Engineer: The target is the DUF2383 domain-containing protein from Bacteria, and the starting binder is a nanobody, with residues numbered sequentially along each chain.

Target: MFRKLLSILRADIGKDGPVNAKNPLEIVKASYRDLCRLAEQIEDHAQKAPYPHVAQRLKLIAAEKRSIAGLLKDKMLSLGAHPEESKFDIKGGKNHWERIAKDIDDQRALENQFQEYAVLLAEQAPEISDLLERIVADQAHHRESLLDLLARADPQANLS

Starting nanobody: QVQLAESGGGLVQAGGSLRLSCAASGRSLSNGGGGWFRQAPGKERDFVAGIVFSLGRTYYADSVKGRFTITRDNYKNTLYLQMDSLKPEDTAVYYCKGYAYDDRRGAWIAVWGQGTLVTVSS

In silico complex, binder last:
Amino acid sequence: MFRKLLSILRADIGKDGPVNAKNPLEIVKASYRDLCRLAEQIEDHAQKAPYPHVAQRLKLIAAEKRSIAGLLKDKMLSLGAHPEESKFDIKGGKNHWERIAKDIDDQRALENQFQEYAVLLAEQAPEISDLLERIVADQAHHRESLLDLLARADPQANLS
Amino acid sequence: QVQLAESGGGLVQAGGSLRLSCAASGRSLSNGGGGWFRQAPGKERDFVAGIVFSLGRTYYADSVKGRFTITRDNYKNTLYLQMDSLKPEDTAVYYCKGYAYDDRRGAWIAVWGQGTLVTVSS
């Protein structure tokens, strides 16, 4: 398990070209962008959800992620940088189950990346390292809520 | 490949109990979860109960909470649904679901059993 996780992290980082691991500002900017992308993705999936109460749960997750991203935005501003507006490529799916499954994958990847950044910054930027660790902890219930939604979703809905 | 086989359905009077089983054969779904859904005639398939193996947590539809219990026997690779205090509105075909992340495909996959009929008479 642990060695598989490290292998997965290296593959993901290498594919998307991670920022310089020793540059704390670039890590904050990338982390902000990644949170905003996932929030937008989950908001889009909420608009396509099959029931109002499911949509509401997804909208809450997205709103909480934007609030958490605000912490990174504030840190970025304190370091003299500005957030850049971005158009994100968000992942979809053929039905609700598939969209939630992709949200879970992205949530796990984001948690793993933030944990890797926190380790890399522990000595040179401990305040940012601590912030990233708190953000991972604050998001744990998002992953659990998405897993609950996956367990409840019909993978074959809207197929036939 | 994984196959799921349900058993334990049948006819029961209101207030009675049944226990459904879902035996998995083939590859394990240990990195995912399982659950039960049901479909009454003319209705969509609805969630009944689920278990997420990595969290060790169970989930229930509001309509069955307190009456139904999902459990897993890892040794037998079998998922159970204990159904107590059955009502006529519980009448449906019950389907077992298994799902997991498939490393080879880089995606979540899901499989269904063929279903077992539960009829609850008044």
């Amino acid at each position: 398990m642990f060695r598989k996780l490290l292998s997965i992290l290296r593959a993901d980082i290498g594919k998307d070209g991670p920022v310089n691991a020793k540059n704390p500002l670039e890590i904050v900017k990338a982390s902000y962008r990644d949170l905003c992308r996932l929030a937008e993705q989950i908001e889009d999936h909420a608009q396509k959800a099959p029931y109002p109460h499911v949509a509401q749960r997804l909208k809450l997750i997205a709103a909480e992620k934007r609030s958490i991203a605000g912490l990174l935005k504030d840190k970025m501003l304190s370091l003299g940088a500005h957030p850049e507006e971005s158009k994100f490529d968000i992942k979809g799916g053929k039905n609700h189950w598939e969209r939630i499954a992709k949200d879970i994958d992205d949530q796990r990847a984001l948690e793993n990346q933030f944990q890797e950044y926190a380790v890399l910054l522990a000595e040179q930027a401990p305040e940012i390292s601590d912030l990233l660790e708190r953000i991972v902890a604050d998001q744990a219930h998002h992953r659990e809520s998405l897993l609950d939604l996956l367990a409840r979703a019909d993978p074959q809905a809207n197929l036939s | 490949q994984v196959q799921l086989a349900e058993s334990g359905g049948g006819l029961v009077q209101a207030g009675g109990s049944l226990r459904l089983s879902c035996a998995a054969s083939g590859r394990s779904l240990s990195n995912g979860g399982g659950g039960w859904f049901r479909q009454a005639p003319g209705k969509e398939r609805d969630f009944v109960a689920g278990i997420v193996f990595s969290l060790g947590r169970t989930y229930y539809a509001d309509s069955v909470k307190g009456r139904f219990t999902i459990t897993r026997d890892n040794y037998k690779n079998t998922l159970y649904l204990q159904m107590d205090s059955l009502k006529p509105e519980d009448t449906a075909v019950y389907y077992c679901k298994g799902y997991a992340y498939d490393d080879r495909r880089g995606a979540w996959i899901a499989v269904w059993g063929q279903g077992t009929l539960v009829t609850v008479s008044s």

Analyst: Every structure and every change in binding discussed here is computed by a prediction model; nothing has been measured in a lab.

Engineer: The first round joins two mutations, L55I+Y99F. In the starting nanobody, L55 in CDR2 packs against target residues E144 and L147, while Y99 in CDR3 lies against target W97, L150 and A151. Relative to the starting design, is the double variant a tighter or a looser binder?

Analyst: Tighter, by prediction, so both mutations carry forward and this variant becomes the reference. I55 keeps E144 but loses L147, while F99 holds the same three target residues as the tyrosine did. Phenylalanine lacks tyrosine's hydroxyl, which may suit a largely nonpolar patch. The two changes arrive together, though, so neither can claim the gain.

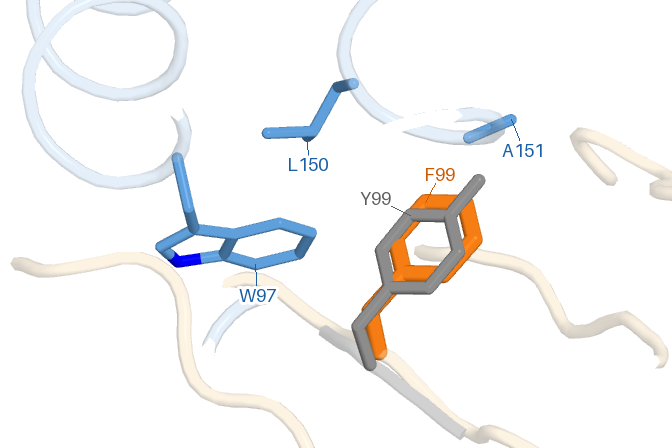
Close-up of Y99F, with the old side chain in gray, the new one in orange and target residues W97, L150 and A151 in blue. In every panel, a dashed line is a polar contact in that particular model; only those that persist from model to model count as bonds in the text.

Engineer: Next is I55L+A100G, which puts leucine back at 55 and trims a CDR3 alanine to glycine. In the reference, I55 touches target E144, and A100 has no lasting contact with the target. Should this pair be avoided?

Analyst: Not necessarily; it is predicted to be neutral, and the reference stays as it is. L55 reaches both E144 and L147 again, yet the regained contact brings no visible benefit. G100 still touches nothing on the target. Isoleucine and leucine are similar in size and greasiness, which probably makes them near-equivalents here.

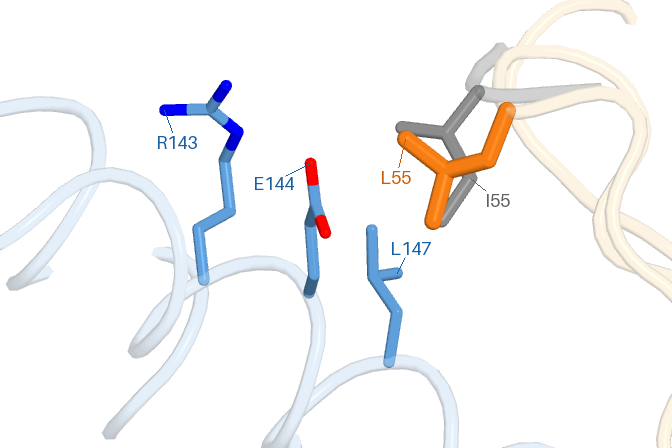
Close-up of I55L, with target residues R143, E144 and L147.

Engineer: This round keeps the return to leucine but pairs it with a different CDR2 change: V52I+I55L. V52 sits against target L147, and I55 against target E144. Is the variant worth synthesizing if my goal is tighter binding?

Analyst: Probably not; predicted binding looks unchanged, and the reference stands. I52 still packs on L147 and L55 still packs on E144. Both swaps exchange one aliphatic side chain for another, so the chemistry offered to the target hardly differs.

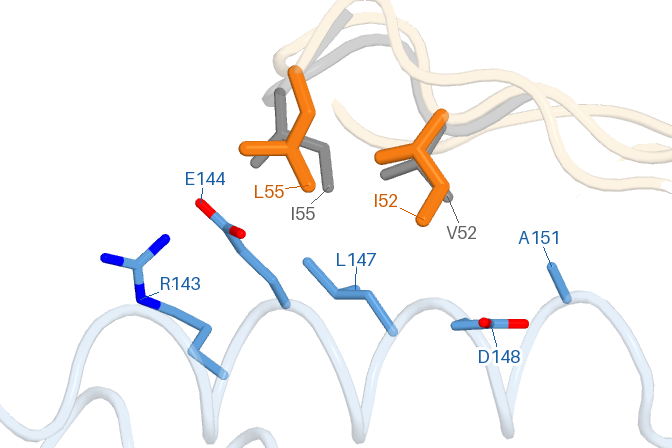
Close-up of V52I+I55L, with target residues R143, E144, L147, D148 and A151.

Engineer: K97F moves to the start of CDR3. In the reference, the K97 side chain hydrogen-bonds to the backbone of target L150, A151 and A153, and it also packs on W97 and P155 of the target. Does K97F weaken the interaction between the binder and the target?

Analyst: Yes, it is predicted to weaken it by a large margin, so the mutation is dropped. The model does not settle on a dependable placement for this variant, so I can't list new contacts. A likely reason is that phenylalanine's side chain has neither the positive charge nor any hydrogen-bonding group to replace what lysine offers.

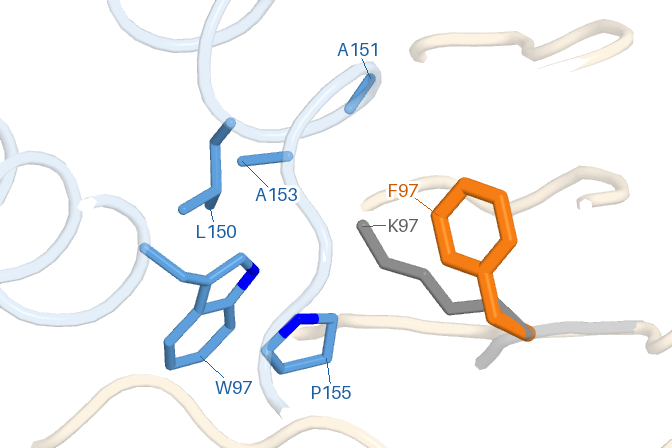
Close-up of K97F, with target residues W97, L150, A151, A153 and P155.

Engineer: Back in CDR2, I55P replaces the isoleucine that packs on target E144. Is binding to the target preserved, improved, or reduced following I55P?

Analyst: Reduced, according to the prediction, and plainly so. The reference keeps I55. P55 makes no lasting contact with the target. Proline is compact and rigid, so it may be unable to fill the space that isoleucine or leucine fills.

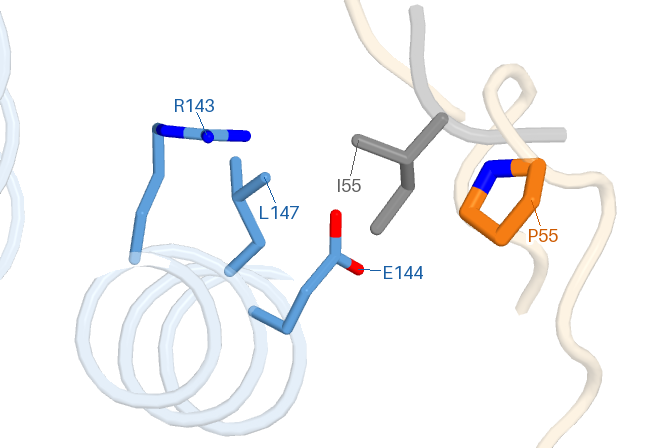
Close-up of I55P, with target residues R143, E144 and L147.

Engineer: I109Y puts a large aromatic residue near the end of CDR3. I109 only grazes target W97. Does I109Y strengthen the binding of the binder to the target?

Analyst: No, predicted binding stays about the same, and I109 remains in the reference. Y109 also does no more than brush W97. The position seems too peripheral for the extra size or the hydroxyl to matter much.

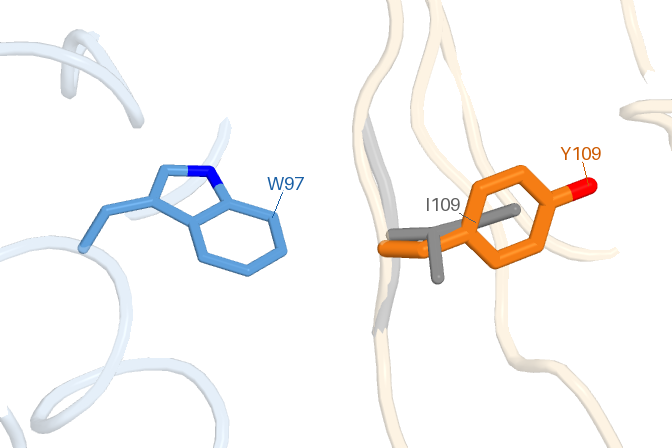
Close-up of I109Y, with target residue W97.

Engineer: Its neighbor is busier. W108 in CDR3 packs on target residues W97, A101, I104, L147 and L150, and also hydrogen-bonds to target D105. Relative to the reference, is the W108Y variant a tighter or a looser binder of the target?

Analyst: Looser, and the predicted loss is large, so W108 stays. With no trustworthy placement for the variant, its contacts can't be described. Tyrosine is aromatic and can hydrogen-bond, but it is smaller than tryptophan. It may simply cover too little of this broad greasy surface.

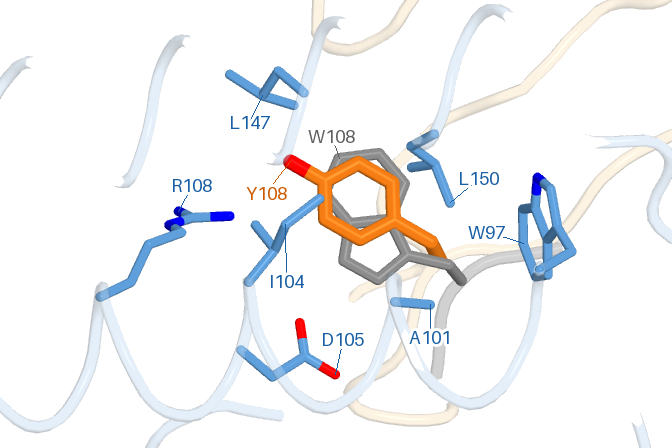
Close-up of W108Y, with target residues W97, A101, I104, D105, R108, L147 and L150.

Engineer: F99L tests the phenylalanine that came in with the first round. F99 packs on target W97, L150 and A151. Should F99L be avoided?

Analyst: Yes, predicted binding drops sharply, and F99 is retained. Again the model gives no dependable placement to read contacts from. Leucine is hydrophobic too, so greasiness alone does not seem to be enough; the flat aromatic ring probably matters.

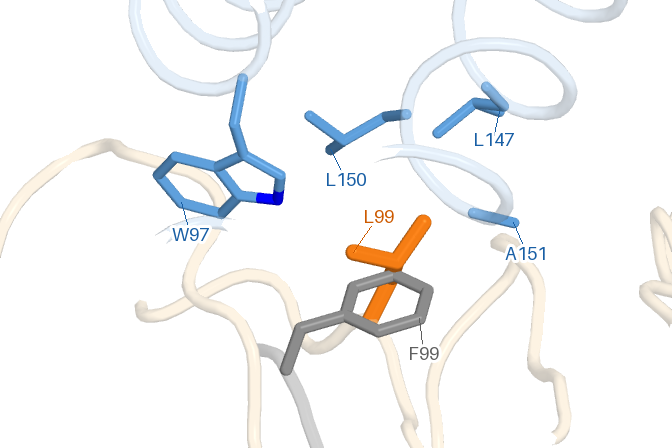
Close-up of F99L, with target residues W97, L147, L150 and A151.

Engineer: Y59L swaps an aromatic residue for an aliphatic one in CDR2. Y59 packs on target D148. Is the Y59L variant worth synthesizing if my goal is tighter binding?

Analyst: Yes, likely worth it: the prediction favors it over the reference, so Y59L carries forward alongside L55I and Y99F. L59 still packs on D148 and now also touches target R152. Nearby, the binder's R57 gains a salt bridge with D148. Leucine's more compact, flexible side chain may fit better here, and the new charge pairing may contribute.

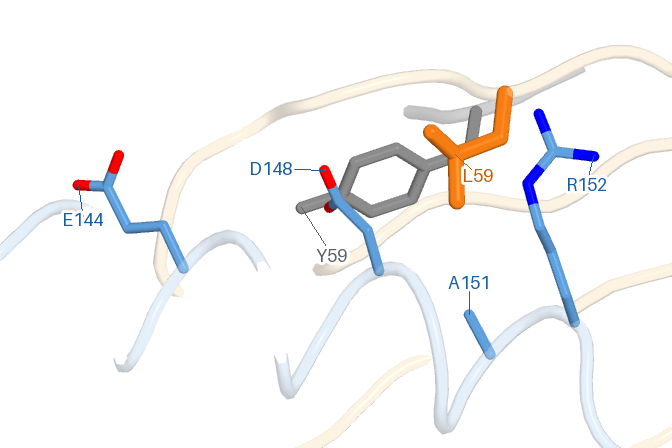
Close-up of Y59L, with target residues E144, D148, A151 and R152.

Engineer: L59V keeps that position aliphatic but shortens it. L59 packs on target D148 and R152. Does L59V weaken the interaction between the binder and the target?

Analyst: Yes, it is predicted to weaken it, so L59 remains. V59 keeps D148 but loses R152. Valine is smaller than leucine, and that missing reach is a plausible cause.

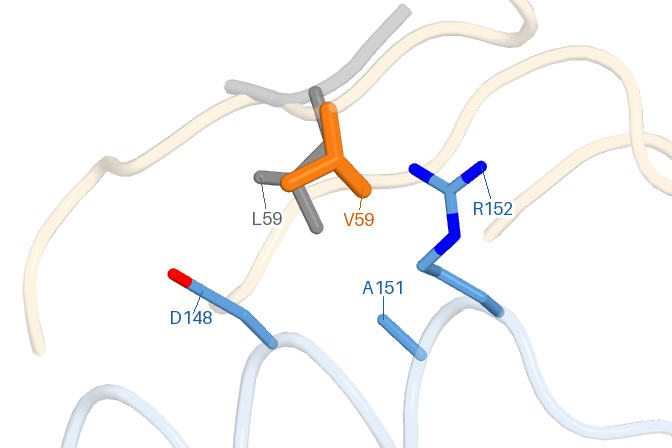
Close-up of L59V, with target residues D148, A151 and R152.

Engineer: I55V makes a similar trim at position 55, where I55 packs on target E144. Is binding to the target preserved, improved, or reduced following I55V?

Analyst: Preserved, as far as the prediction can tell, and the reference does not change. V55 now only skims E144, and the binder's V52 loses its contact with target L147. In exchange, the R57 side chain gains a hydrogen bond to the backbone of E144. That polar contact may offset the lost packing.

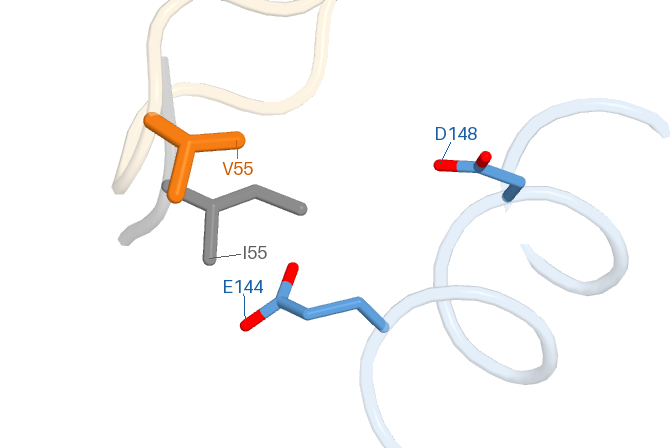
Close-up of I55V, with target residues E144 and D148.

Engineer: V52F enlarges a CDR2 residue that packs on target L147. Does V52F strengthen the binding of the binder to the target?

Analyst: No, predicted binding stays about the same, so V52 is kept. F52 packs on both L147 and A151 of the target, and the binder's F47 picks up A151 as well. But I55 and R57 both lose their contacts with E144, and L59 loses R152. The larger ring probably gains packing at its neighbors' expense.

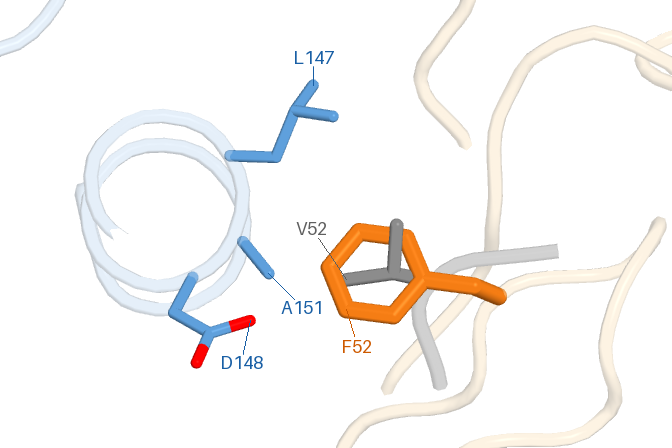
Close-up of V52F, with target residues L147, D148 and A151.

Engineer: F99G goes back to the CDR3 phenylalanine and removes its side chain altogether. In the current reference, F99 packs on target L150 and A151. Relative to the reference, is F99G a tighter or a looser binder?

Analyst: Looser, with a large predicted loss, so F99 stays. The variant has no reliable placement from which to read contacts. Glycine has no side chain to cover the nonpolar patch, which likely accounts for much of the drop.

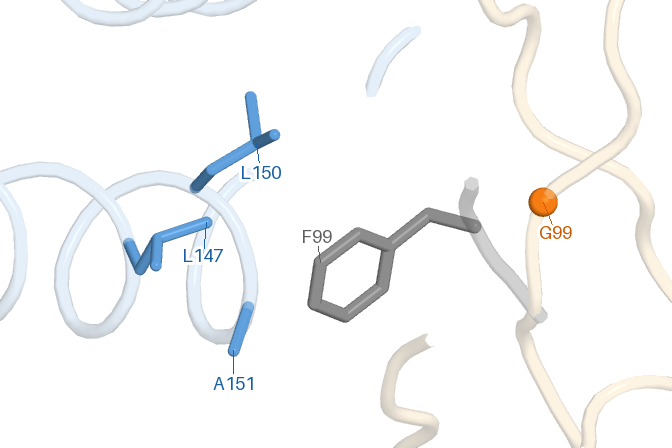
Close-up of F99G, laid onto the earlier design's pose, with target residues L147, L150 and A151.

Engineer: F99L comes up again, this time with L59 in the background. F99 still packs on target L150 and A151. Should F99L be avoided here too?

Analyst: Yes, predicted binding again falls sharply, and F99 stays. As before, no new contacts can be assigned with confidence. Having L59 nearby does not rescue the swap, which fits the idea that this spot needs an aromatic ring.

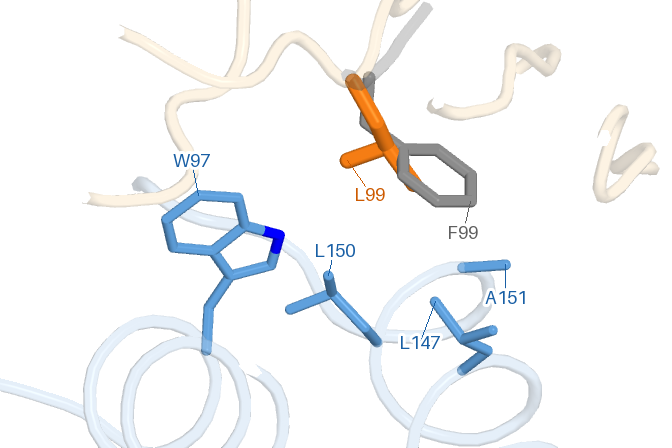
Close-up of F99L, with target residues W97, L147, L150 and A151.

Engineer: K97R returns to the start of CDR3 but keeps the positive charge. The K97 side chain hydrogen-bonds to the backbone of target L150, A151 and A153. Is K97R worth synthesizing if my goal is tighter binding?

Analyst: Yes, likely worth it; binding is predicted to improve, and K97R joins the reference. R97 keeps the hydrogen bonds to the backbone of A151 and A153 but not the one to L150, while the binder's F47 gains packing on A151. Arginine preserves the charge and hydrogen-bonding ability that phenylalanine lacks. Why it beats lysine is less clear from the contacts.

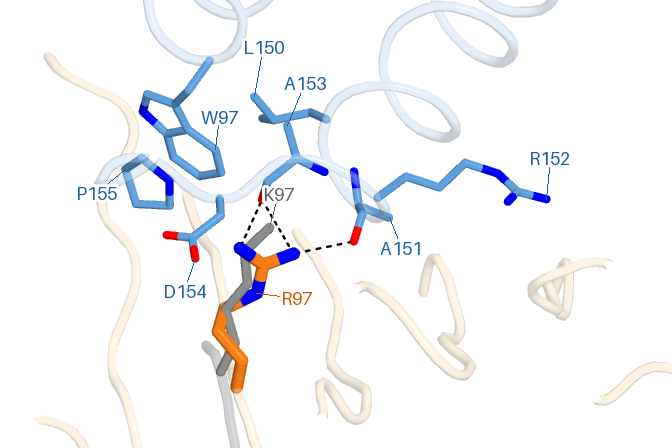
Close-up of K97R, with target residues W97, L150, A151, R152, A153, D154 and P155.

Engineer: A100G now appears by itself. A100 in CDR3 has no lasting contact with the target. Does A100G weaken the interaction between the binder and the target?

Analyst: No, the interaction is predicted to be essentially unaffected, and A100 stays. G100 does not touch the target either, so losing one small methyl group there seems to cost nothing.

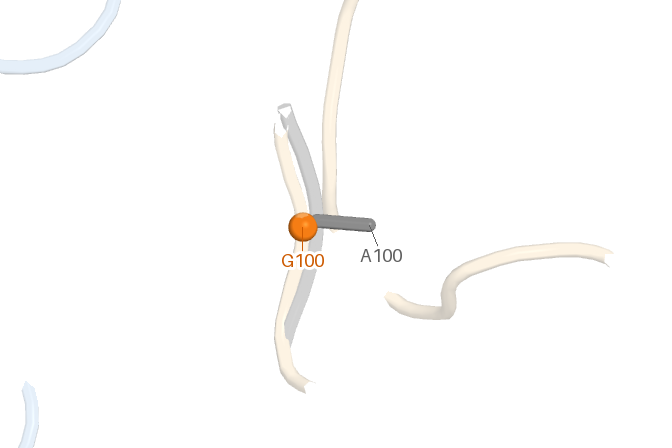
Close-up of A100G, where no target residue is close enough to be drawn.

Engineer: Which design stands as the best, and how does it compare with the start?

Analyst: It is the reference from the K97R round, carrying L55I, Y59L, Y99F and K97R. It is predicted to bind far more tightly than the starting nanobody, though whether it really binds is unknown.

Best design: QVQLAESGGGLVQAGGSLRLSCAASGRSLSNGGGGWFRQAPGKERDFVAGIVFSIGRTLYADSVKGRFTITRDNYKNTLYLQMDSLKPEDTAVYYCRGFAYDDRRGAWIAVWGQGTLVTVSS

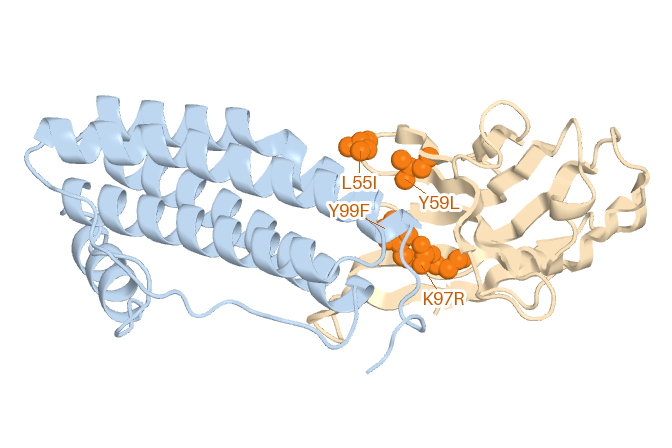
The whole final complex, with the target in pale blue, the binder in pale orange and the side chains that differ from the start as orange spheres.

Engineer: So what does this target want from a binder?

Analyst: The predictions favor a CDR3 that combines aromatic packing with a positive charge. Position 108 wants tryptophan, which covers target A101, I104, L147 and L150 and hydrogen-bonds to D105; even tyrosine is predicted to fall far short. Position 99 wants an aromatic ring against W97, L150 and A151, so avoid leucine and glycine. Phenylalanine may beat tyrosine there, but that swap was only seen together with L55I. Position 97 wants a positively charged hydrogen-bonder facing the target's backbone at A151 and A153: arginine is favored over lysine, and phenylalanine is a poor choice.

Engineer: And CDR2?

Analyst: It wants aliphatic side chains of the right size beside an acidic stretch. Position 59 favors leucine over both tyrosine and valine. Position 55 tolerates isoleucine, leucine or valine near E144, but not proline. Position 52 seems to accept valine or phenylalanine, and isoleucine too, though that was seen only alongside I55L. R57 forms salt bridges with E144 and D148 in the best design, so keeping its positive charge is sensible, although no round varies it.

Engineer: What about the rest of the surface?

Analyst: In the framework, R45 pairs with target D154, while F37, F47 and W112 add packing around A151 to D154. These are also untested, so their importance is inferred from contacts alone. Changes at 100 and 109 look neutral, which makes them poor places to seek affinity. The predictions favor spending effort where side chains already meet the target, and matching shape and charge there rather than just adding bulk.